# Reading an Interface: A Minibinder Against an IS110-like Transposase Domain

The target is a Transposase IS110-like N-terminal domain-containing protein from the Bacteroidota/Chlorobiota group, and the sequence shown may be one domain of it. Transposases are enzymes that move segments of DNA. The binder is a minibinder of 76 residues.

Target sequence: MDIYVGADISKGYADFAISDGEGQIRKELQLDDTRRGHDRAVRLMRELNKRAGKEEELVVGMEATGGMEANWLQLFEDLSEELDLTVYRLNALVLRKFAEQQLHGGKTDRISARRIATFLRRGSIEEHHPLSETGAEPGLRTLSR

Starting binder: MILFRKEYKKGNKYIIVELEKDGEYFVMEMTVISEKGEPTVIVETRNTDRFRKALSNYFTKEEVEEIIKLLKENMQ

Co-folded model of the target and the binder:
């Protein structure tokens, strides 16, 4: 089963939304940006990796937020070396354009974890490349991880 | 151990709000029961003011403050 995880990063915590391959949000979590919160996120990703299967996708994505995402991004990039997990740092403008197209012409200032998960499932993800291990400016990295 | 559990009816949804303590952390879980696939929502935090964000998705501002008051009464 394909699984998409949207992460909405805030100062000191993050919200997560887990979408299945049919677009249903099955679970939401808010976790502190602490060792405990990170450990819980790792356990979640390991559980999701088992559910996804070998030929299915497990994807996590978050909006670039000027550095607040660094701890979470590093956590998931490290985990992607162990799990069949693809990690994206997403361009805020692209996410906003996608959200505007989905909301009956209305403008929105927020990119929620649910919308990030929806973008990962339905959006033109090919306009993004998976992030490097360092989390620097977008660049190419091994995409088959 | 569950410190608080209460069921709420909101239109055609049934929402179970539960509170647990795990060390310095409080864990609030909302289980939403409806015909549509609403998620299970979990907030694990030392900062219980963050419960408001999750509750606000399902409850009015007045209801949220009432629920927060009940949760805090059970955190002693």
């Amino acid at each position: 089963m394909d699984i998409y995880v949207g992460a909405d990063i805030s100062k000191g915590y993050a919200d997560f939304a887990i979408s299945d391959g049919e677009g249903q949000i099955r679970k939401e979590l808010q976790l502190d940006d602490t060792r405990r919160g990170h450990d819980r996120a790792v356990r979640l990703m390991r559980e999701l990796n088992k559910r996804a299967g070998k030929e299915e996708e497990l994807v996590v994505g978050m909006e670039a937020t000027g550095g607040m995402e660094a701890n979470w991004l590093q956590l998931f990039e490290d985990l992607s070396e162990e799990l069949d997990l693809t990690v994206y740092r997403l361009n805020a403008l692209v996410l906003r354009k996608f959200a505007e197209q989905q909301l009956h012409g209305g403008k929105t200032d927020r990119i929620s974890a649910r919308r990030i998960a929806t973008f990962l499932r339905r959006g033109s993800i090919e306009e993004h490349h998976p992030l490097s291990e360092t989390g620097a400016e977008p660049g190419l990295r091994t995409l088959s991880r | 151990m569950i410190l608080f559990r209460k069921e709420y009816k909101k239109g055609n949804k049934y929402i179970i709000v539960e509170l647990e303590k795990d060390g310095e952390y409080f864990v609030m879980e909302m289980t939403v029961i409806s015909e549509k696939g609403e998620p299970t929502v979990i907030v694990e935090t030392r900062n219980t003011d963050r419960f408001r964000k999750a509750l606000s998705n399902y409850f009015t501002k007045e209801e949220v403050e009432e629920i927060i008051k009940l949760l805090k009464e059970n955190m002693q």

Every structure and every binding outcome described here is computed; nothing has been measured in the laboratory.

The site centers on a target strand running from R26 to D32. Around it lie Y13 on a neighboring strand, the helix residues R36, R40 and R114, and loop residues including Q24, I25 and T34. Two features stand out. The strand offers backbone groups that a binder strand can pair with, and R36 and R40 bring positive charge.

The starting binder uses both. Its fourth strand pairs with the target strand through the backbones of T40, I42 and E44. The side chains of binder D22 and E44 form salt bridges, which are pairings of opposite charges, with the target arginines. On the binder's first helix, R50 and K53 pair with target D32 and D15.

Each round below changes one or more binder residues in the best design so far, called the baseline.

## 1. N74A

N74 sits on the binder's second helix, near the end of the chain. It makes no steady contact with the target. The substitution replaces a polar side chain with alanine's small methyl group.

Computed binding is essentially unchanged, and the baseline stays as it was. A74 makes no steady contact either, which fits a position that lies away from the interface.

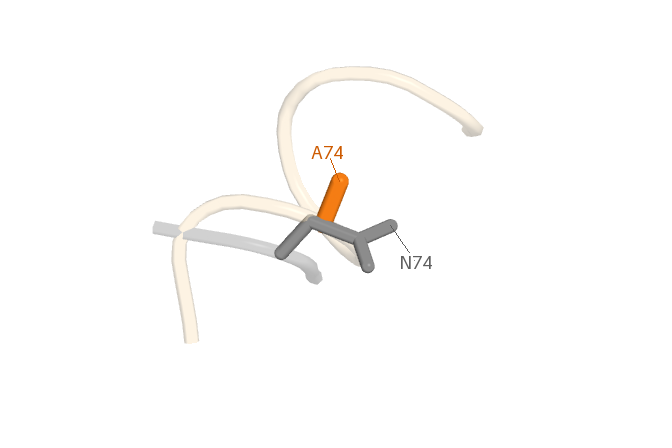
Close-up of N74A, with the old side chain gray and the new one orange; target residues are blue in these views, but none is close enough to be drawn here. Throughout, dashed lines are the polar contacts of just the one model drawn; the text goes by what most predictions agree on, which may be fewer bonds.

## 2. Y25M, V27I and K53Y

Y25 and V27 are on the binder's third strand, and K53 is on its first helix. Y25 packs against target D32 and R36 and hydrogen-bonds to T34. V27 only grazes R36, while K53 forms a salt bridge with D15.

The triple substitution is predicted to bind far more weakly, so the baseline is kept. The model no longer places the binder with confidence, leaving no new contacts to interpret. One likely contributor is the loss of K53's positive charge opposite D15, but the three changes cannot be separated.

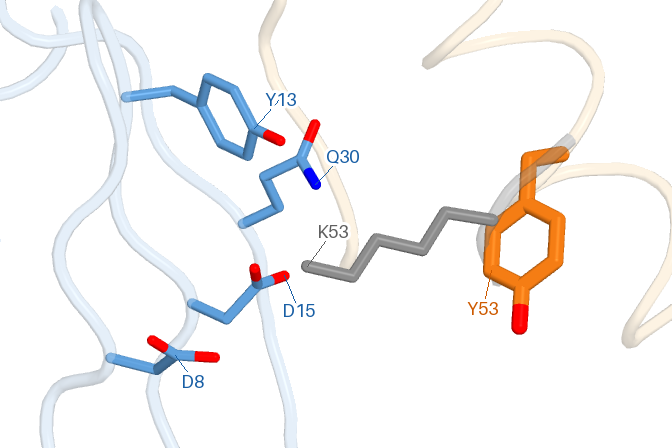
Close-up of K53Y, with target residues D8, Y13, D15 and Q30.

## 3. R50F

R50, on the binder's first helix, packs on target Y13 and Q30 and forms a salt bridge with D32. Phenylalanine is also large, but it is aromatic and uncharged.

This single substitution is expected to hurt binding badly, and it is not carried forward. The variant has no reliable modelled placement. A plausible reason is that a nonpolar ring replaces a polar side chain in surroundings that include D32 and Q30.

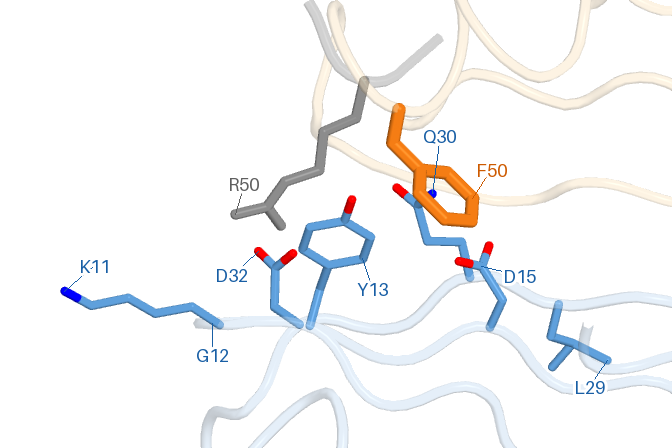
Close-up of R50F, laid onto the earlier design's pose, with target residues K11, G12, Y13, D15, L29, Q30 and D32.

## 4. P39S

P39 lies in the loop just before the binder's fourth strand. It packs along target I25, R26, K27 and E28. Serine is smaller and polar.

Computed binding goes up, and S39 joins the baseline. Yet S39 packs only on R26. Elsewhere, binder Y25 exchanges its hydrogen bond to T34 for one to D32 and no longer packs on D32, while T45 loses its hydrogen bond to D32. On balance contacts are lost, so they do not explain the gain.

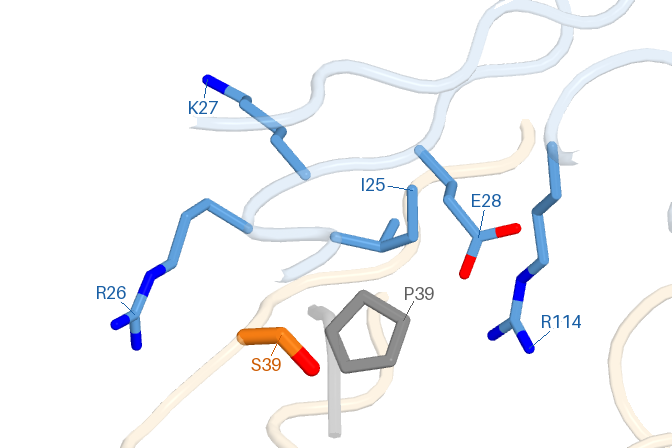
Close-up of P39S, with target residues I25, R26, K27, E28 and R114.

## 5. V41Q and R50A

V41, on the binder's fourth strand, packs on target E28. R50 still packs on Y13 and Q30 and pairs with D32. One substitution makes a nonpolar side chain polar; the other cuts a long, charged side chain down to a methyl group.

The pair is predicted to bind much more weakly, and the baseline stands. No dependable interface is modelled. Losing R50's polar side chain may contribute, as alanine cannot replace its interaction with D32, but V41Q changes at the same time and its share is unknown.

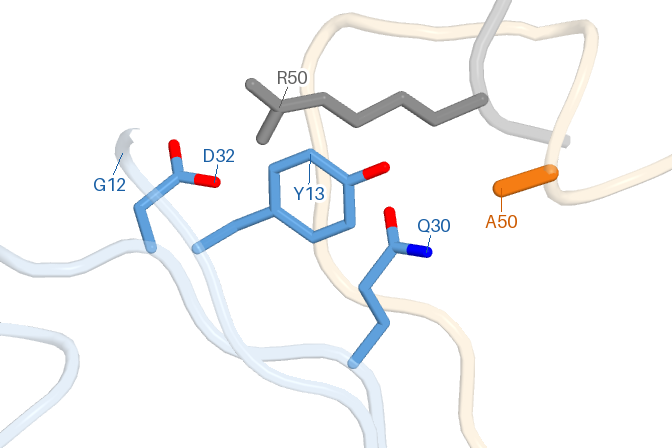
Close-up of R50A, with target residues G12, Y13, Q30 and D32.

## 6. Y25P and V41L

In the current baseline, binder Y25 hydrogen-bonds to target D32 and packs on R36. V41 packs on E28. Proline replaces the tyrosine in the third strand, and leucine gives position 41 a slightly larger nonpolar side chain.

Computed binding drops sharply, so neither change is kept. The predicted complex is too uncertain to supply new contacts. Proline often disrupts strands because its ring restricts the backbone and removes a backbone N–H, which makes Y25P a reasonable suspect, though not an isolated one.

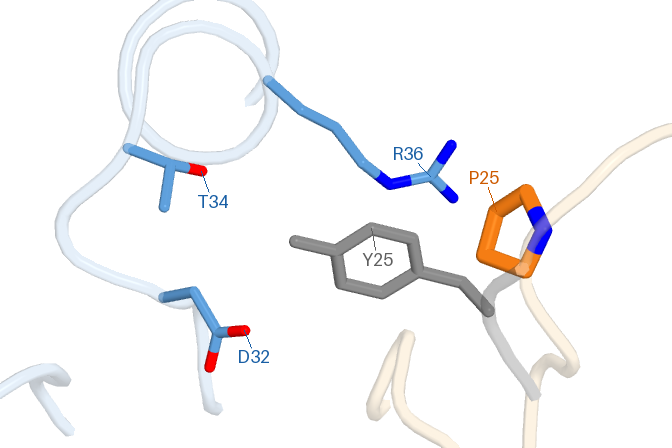
Close-up of Y25P, laid onto the earlier design's pose, with target residues D32, T34 and R36.

## 7. E44D

E44 is a busy residue on the binder's fourth strand. Its backbone pairs with target Q30, and its side chain packs on L31 and R40 while forming salt bridges with R36 and R40. Aspartate keeps the negative charge on a side chain one carbon shorter.

The substitution is expected to hurt severely, and E44 remains in the baseline. The model finds no trustworthy placement for the variant. Charge is preserved, so its loss cannot be the reason; the shorter reach may matter here, but the contacts cannot confirm it.

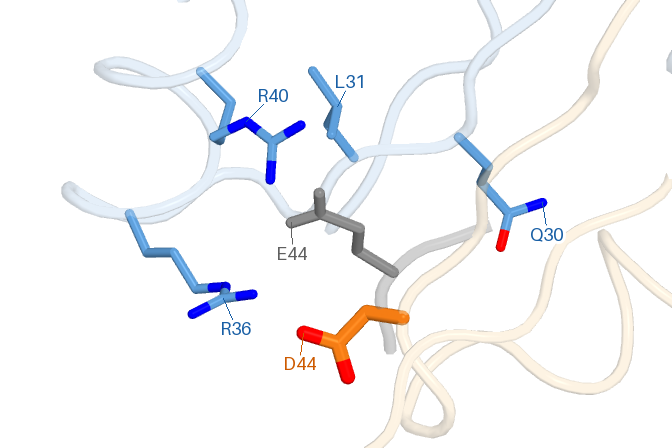
Close-up of E44D, laid onto the earlier design's pose, with target residues Q30, L31, R36 and R40.

## 8. I42N and N57E

I42 is on the binder's fourth strand, where its backbone pairs with target E28 and Q30. N57 is on the first helix and only brushes R110 and I111. Asparagine makes position 42 polar, and glutamate gives position 57 a negative charge.

The double substitution is predicted to bind more tightly, and both changes enter the baseline. N42 keeps the backbone pairing, while E57 gains a salt bridge with target R114. Y25 returns to packing on D32 and bonding to T34, and T45 regains its bond to D32. The new charge pairing is a plausible source of the gain, but the two substitutions are not tested separately.

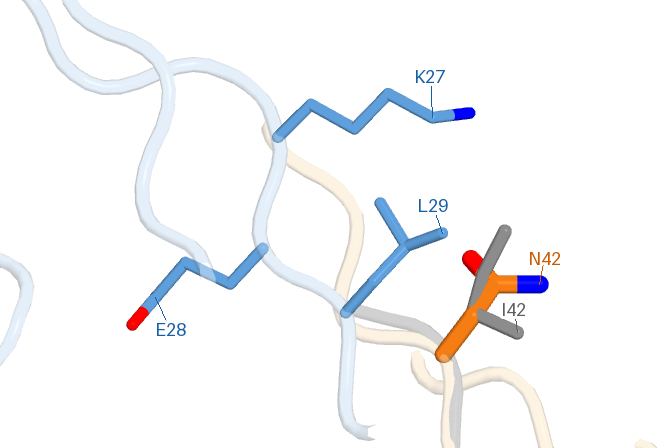
Close-up of I42N, with target residues K27, E28 and L29.

## 9. E44D, on the new baseline

The same substitution now meets a binder carrying S39, N42 and E57. E44 still pairs through its backbone with target Q30 and forms salt bridges with R36 and R40. It packs on L31, R40 and now R36.

Again the predicted loss is large, and the baseline keeps E44. No confident interface emerges. The new surroundings do not rescue the shorter acid, and with its charge unchanged, the contacts offer no firm explanation.

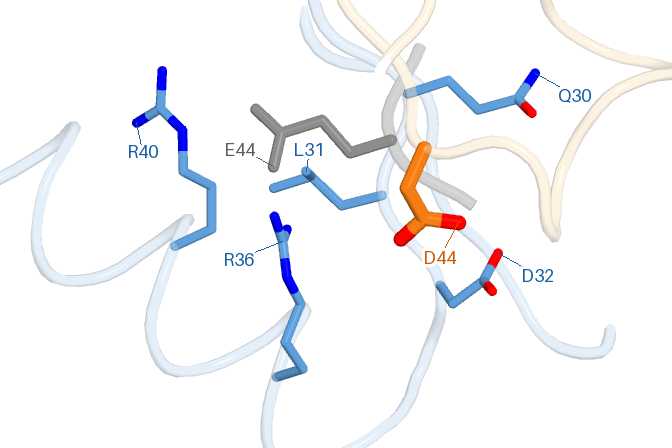
Close-up of E44D, laid onto the earlier design's pose, with target residues Q30, L31, D32, R36 and R40.

## 10. S39P, N42I and E44D

Two of these substitutions restore starting residues: P39 in the loop and I42 on the fourth strand. The third puts aspartate at position 44. Beforehand, S39 packs on target R26, N42 pairs through its backbone with E28 and Q30, and E44 has the contacts seen in the previous round.

Together they raise computed binding, and all three join the baseline, which retains E57. P39 again packs on I25 through E28. I42 keeps its backbone pairing and packs on L29, a nonpolar match that may help. D44 retains both salt bridges. E20 and E29 gain salt bridges with R36 and R40, respectively, and V27 packs on R36, while Y25 loses its contacts with D32, T34 and R36. Aspartate is therefore workable in this combination, but the gain cannot be assigned to it alone.

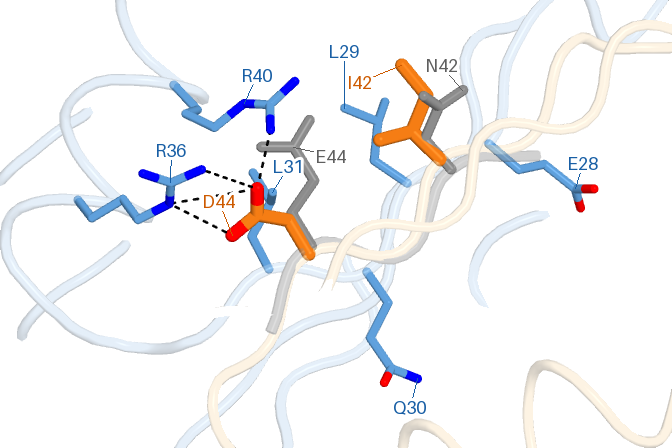
Close-up of E44D and N42I, with target residues E28, L29, Q30, L31, R36 and R40.

## 11. P39E and R46L

P39 packs on target I25, R26, K27 and E28. R46, in the loop after the fourth strand, hydrogen-bonds to D32 through its backbone. The substitutions place a charged side chain at 39 and a nonpolar one at 46.

The pair is predicted to bind far more weakly and is dropped. No reliable contacts can be read from the model. R46's recorded bond comes from its backbone, so losing its side chain does not directly explain the fall; the cause remains unresolved.

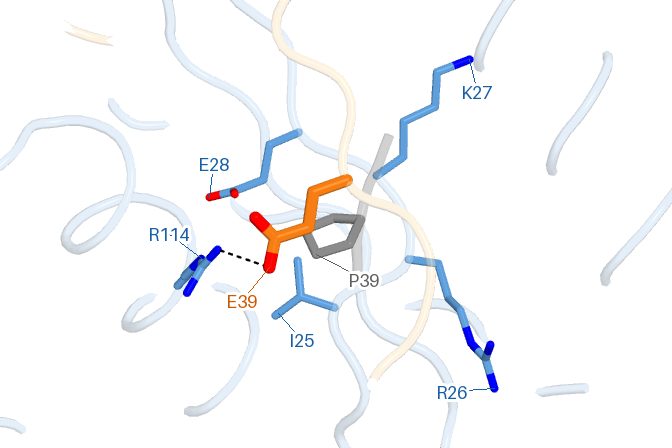
Close-up of P39E, with target residues I25, R26, K27, E28 and R114.

## 12. T40P and D44E

T40 begins the binder's fourth strand, pairing through its backbone with target R26 and E28. D44 pairs with Q30 and forms salt bridges with R36 and R40. Here proline enters at 40 while glutamate returns at 44.

Computed binding falls steeply, and the baseline is unchanged. This time the interface can be read. P40 keeps the pairing with E28 but loses the one with R26, consistent with proline's missing backbone N–H. E44 recovers both salt bridges and packs on L31 and R40. Y25 regains its contacts with D32, T34 and R36, but the target contacts of E20, V27 and E29 disappear.

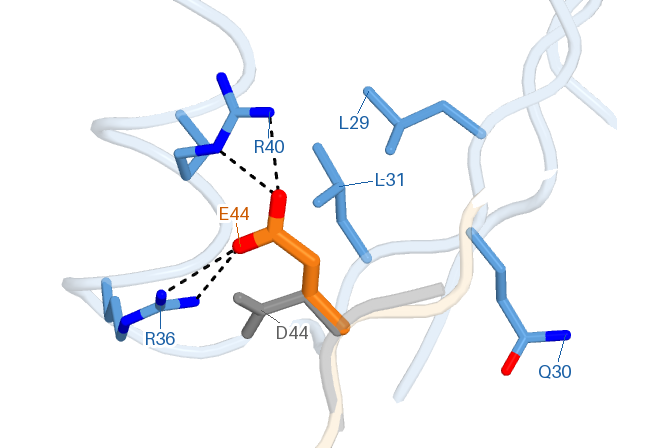
Close-up of D44E, with target residues L29, Q30, L31, R36 and R40.

## 13. D22Y and V43P

D22, on the binder's second strand, packs on target R36 and forms a salt bridge with it. V43, on the fourth strand, packs on Q30. Tyrosine removes a negative charge, and proline enters the pairing strand.

The combination is expected to hurt binding greatly, so it goes no further. The complex is not modelled confidently. Loss of the charge facing R36 is one likely factor, with the proline equally open to suspicion.

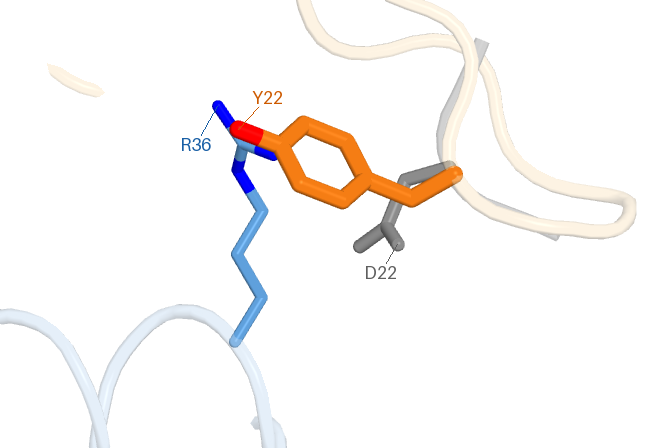
Close-up of D22Y, laid onto the earlier design's pose, with target residue R36.

## 14. V27F and V43S

V27 packs on target R36 from the third strand, and V43 packs on Q30 from the fourth. Phenylalanine is much bulkier than valine; serine is smaller and polar.

Predicted binding is much weaker, and both valines stay. With no settled placement for the variant, the contacts cannot show which change does the damage. The added bulk at 27 may be hard to accommodate.

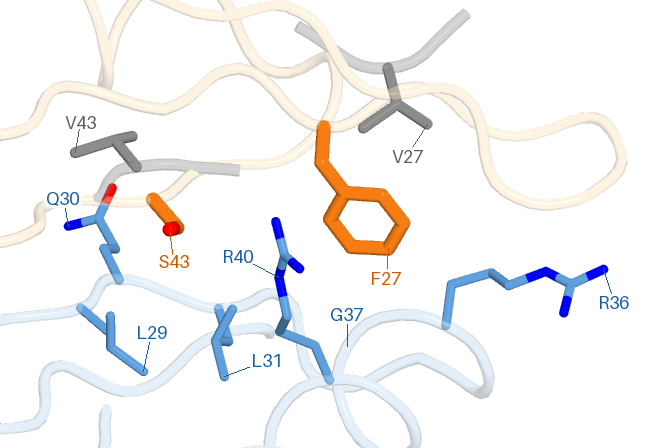
Close-up of V43S and V27F, with target residues L29, Q30, L31, R36, G37 and R40.

## 15. D22N and D44F

Both acids face target arginines: D22 pairs with R36, and D44 with R36 and R40. Asparagine is close to aspartate in size but neutral. Phenylalanine is neutral, large and aromatic.

Computed binding goes down by a wide margin, and the baseline keeps both acids. N22 still packs on and hydrogen-bonds to R36. F44 pairs through its backbone with Q30 and D32 and packs on L31, R36, G37 and R40. The interface therefore has plenty of contact but has lost these salt bridges, along with the one from E20. Missing negative charge is the likeliest reason.

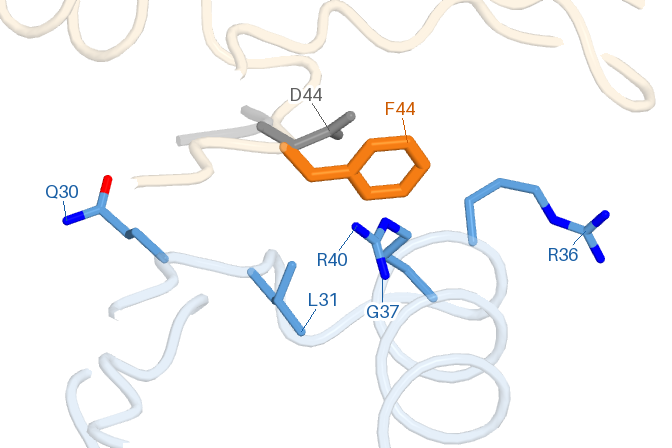
Close-up of D44F, with target residues Q30, L31, R36, G37 and R40.

## 16. E38G, T40P and V41T

E38 is a loop residue without a steady target contact. T40 pairs through its backbone with target R26 and E28, and V41 lightly touches E28. The substitutions bring in flexible glycine, rigid proline and polar threonine.

The triple change is predicted to bind far more weakly and is set aside. It yields no dependable interface. Proline's poor fit to a pairing strand is again a reasonable inference, but the other two changes may contribute.

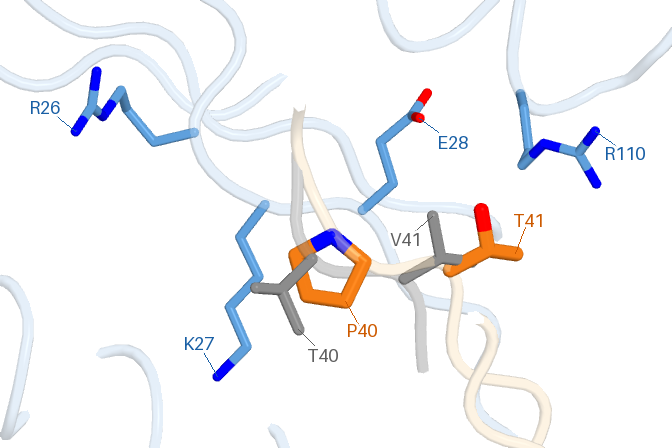
Close-up of T40P and V41T, with target residues R26, K27, E28 and R110.

## 17. E20Q, D22E and R50N

E20 and D22 both form salt bridges with target R36, and D22 also packs on it. R50 packs on Y13 and pairs with D32. Glutamine and asparagine are neutral but polar, while D22E keeps its charge.

Computed binding barely moves, and the baseline remains. Q20 just touches R36, E22 packs on it without a recorded salt bridge, and N50 still packs on Y13. The polar character kept at all three positions may soften the loss of these charge pairings, though offsetting effects are possible.

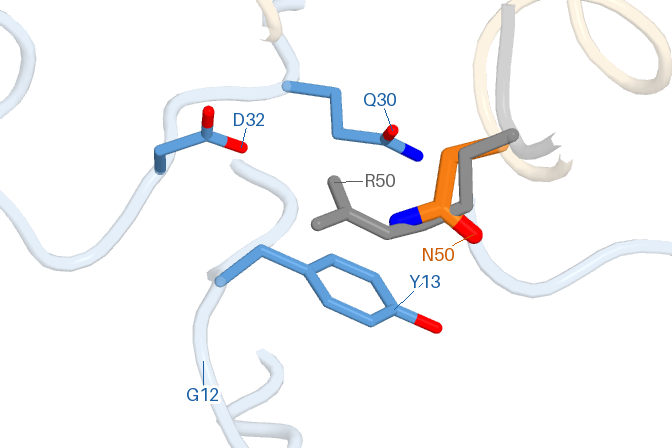
Close-up of R50N, with target residues G12, Y13, Q30 and D32.

## The best design

The best design is the baseline set in round 10. It differs from the starting binder by E44D and N57E, and its predicted binding is far stronger.

Final binder: MILFRKEYKKGNKYIIVELEKDGEYFVMEMTVISEKGEPTVIVDTRNTDRFRKALSEYFTKEEVEEIIKLLKENMQ

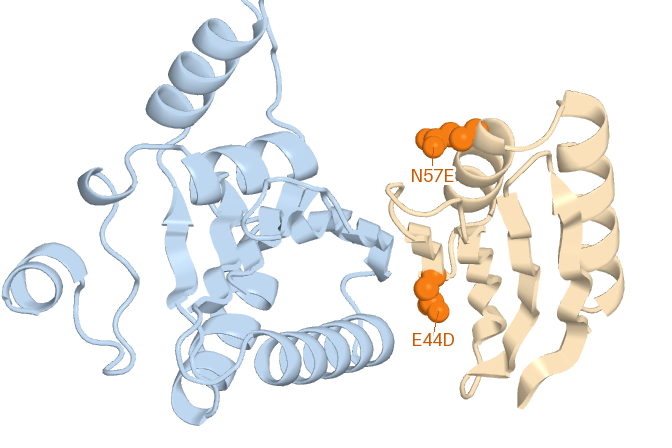
The whole final complex, with the target pale blue, the binder pale orange, and the side chains that differ from the start shown as orange spheres.

## What this target wants from a binder

The predictions favor a binder strand laid against target residues R26 to D32. Binder T40, I42 and D44 carry its backbone pairing, so proline is best avoided there: both combinations containing T40P fare far worse. P39 and I42 add packing, but serine at 39 and asparagine at 42 also appear in improved designs, so neither original side chain is strictly required.

Opposite target R36 and R40, the predictions favor acids. Position 44 wants a negative charge, but the choice between glutamate and aspartate depends on the surrounding sequence. Position 22 also appears to favor an acid, though its substitutions are never tested alone. E20 and E29 can add charge pairings, but E20's is not essential in the combination of round 17.

At position 50, facing target Y13 and D32, a polar side chain looks safest. Phenylalanine alone hurts, alanine fails alongside V41Q, and asparagine is tolerated in a triple change. At 57, glutamate accompanies a gain and can reach R114, although that contact is not among those listed for the final model.

Y25, V27, V41 and V43 deserve caution: every combination that changes them fares far worse, but none isolates their individual roles. The broad lesson is to preserve the pairing strand and the acids near the arginines, and to judge each substitution in its full sequence context, since extra contacts alone do not guarantee stronger predicted binding.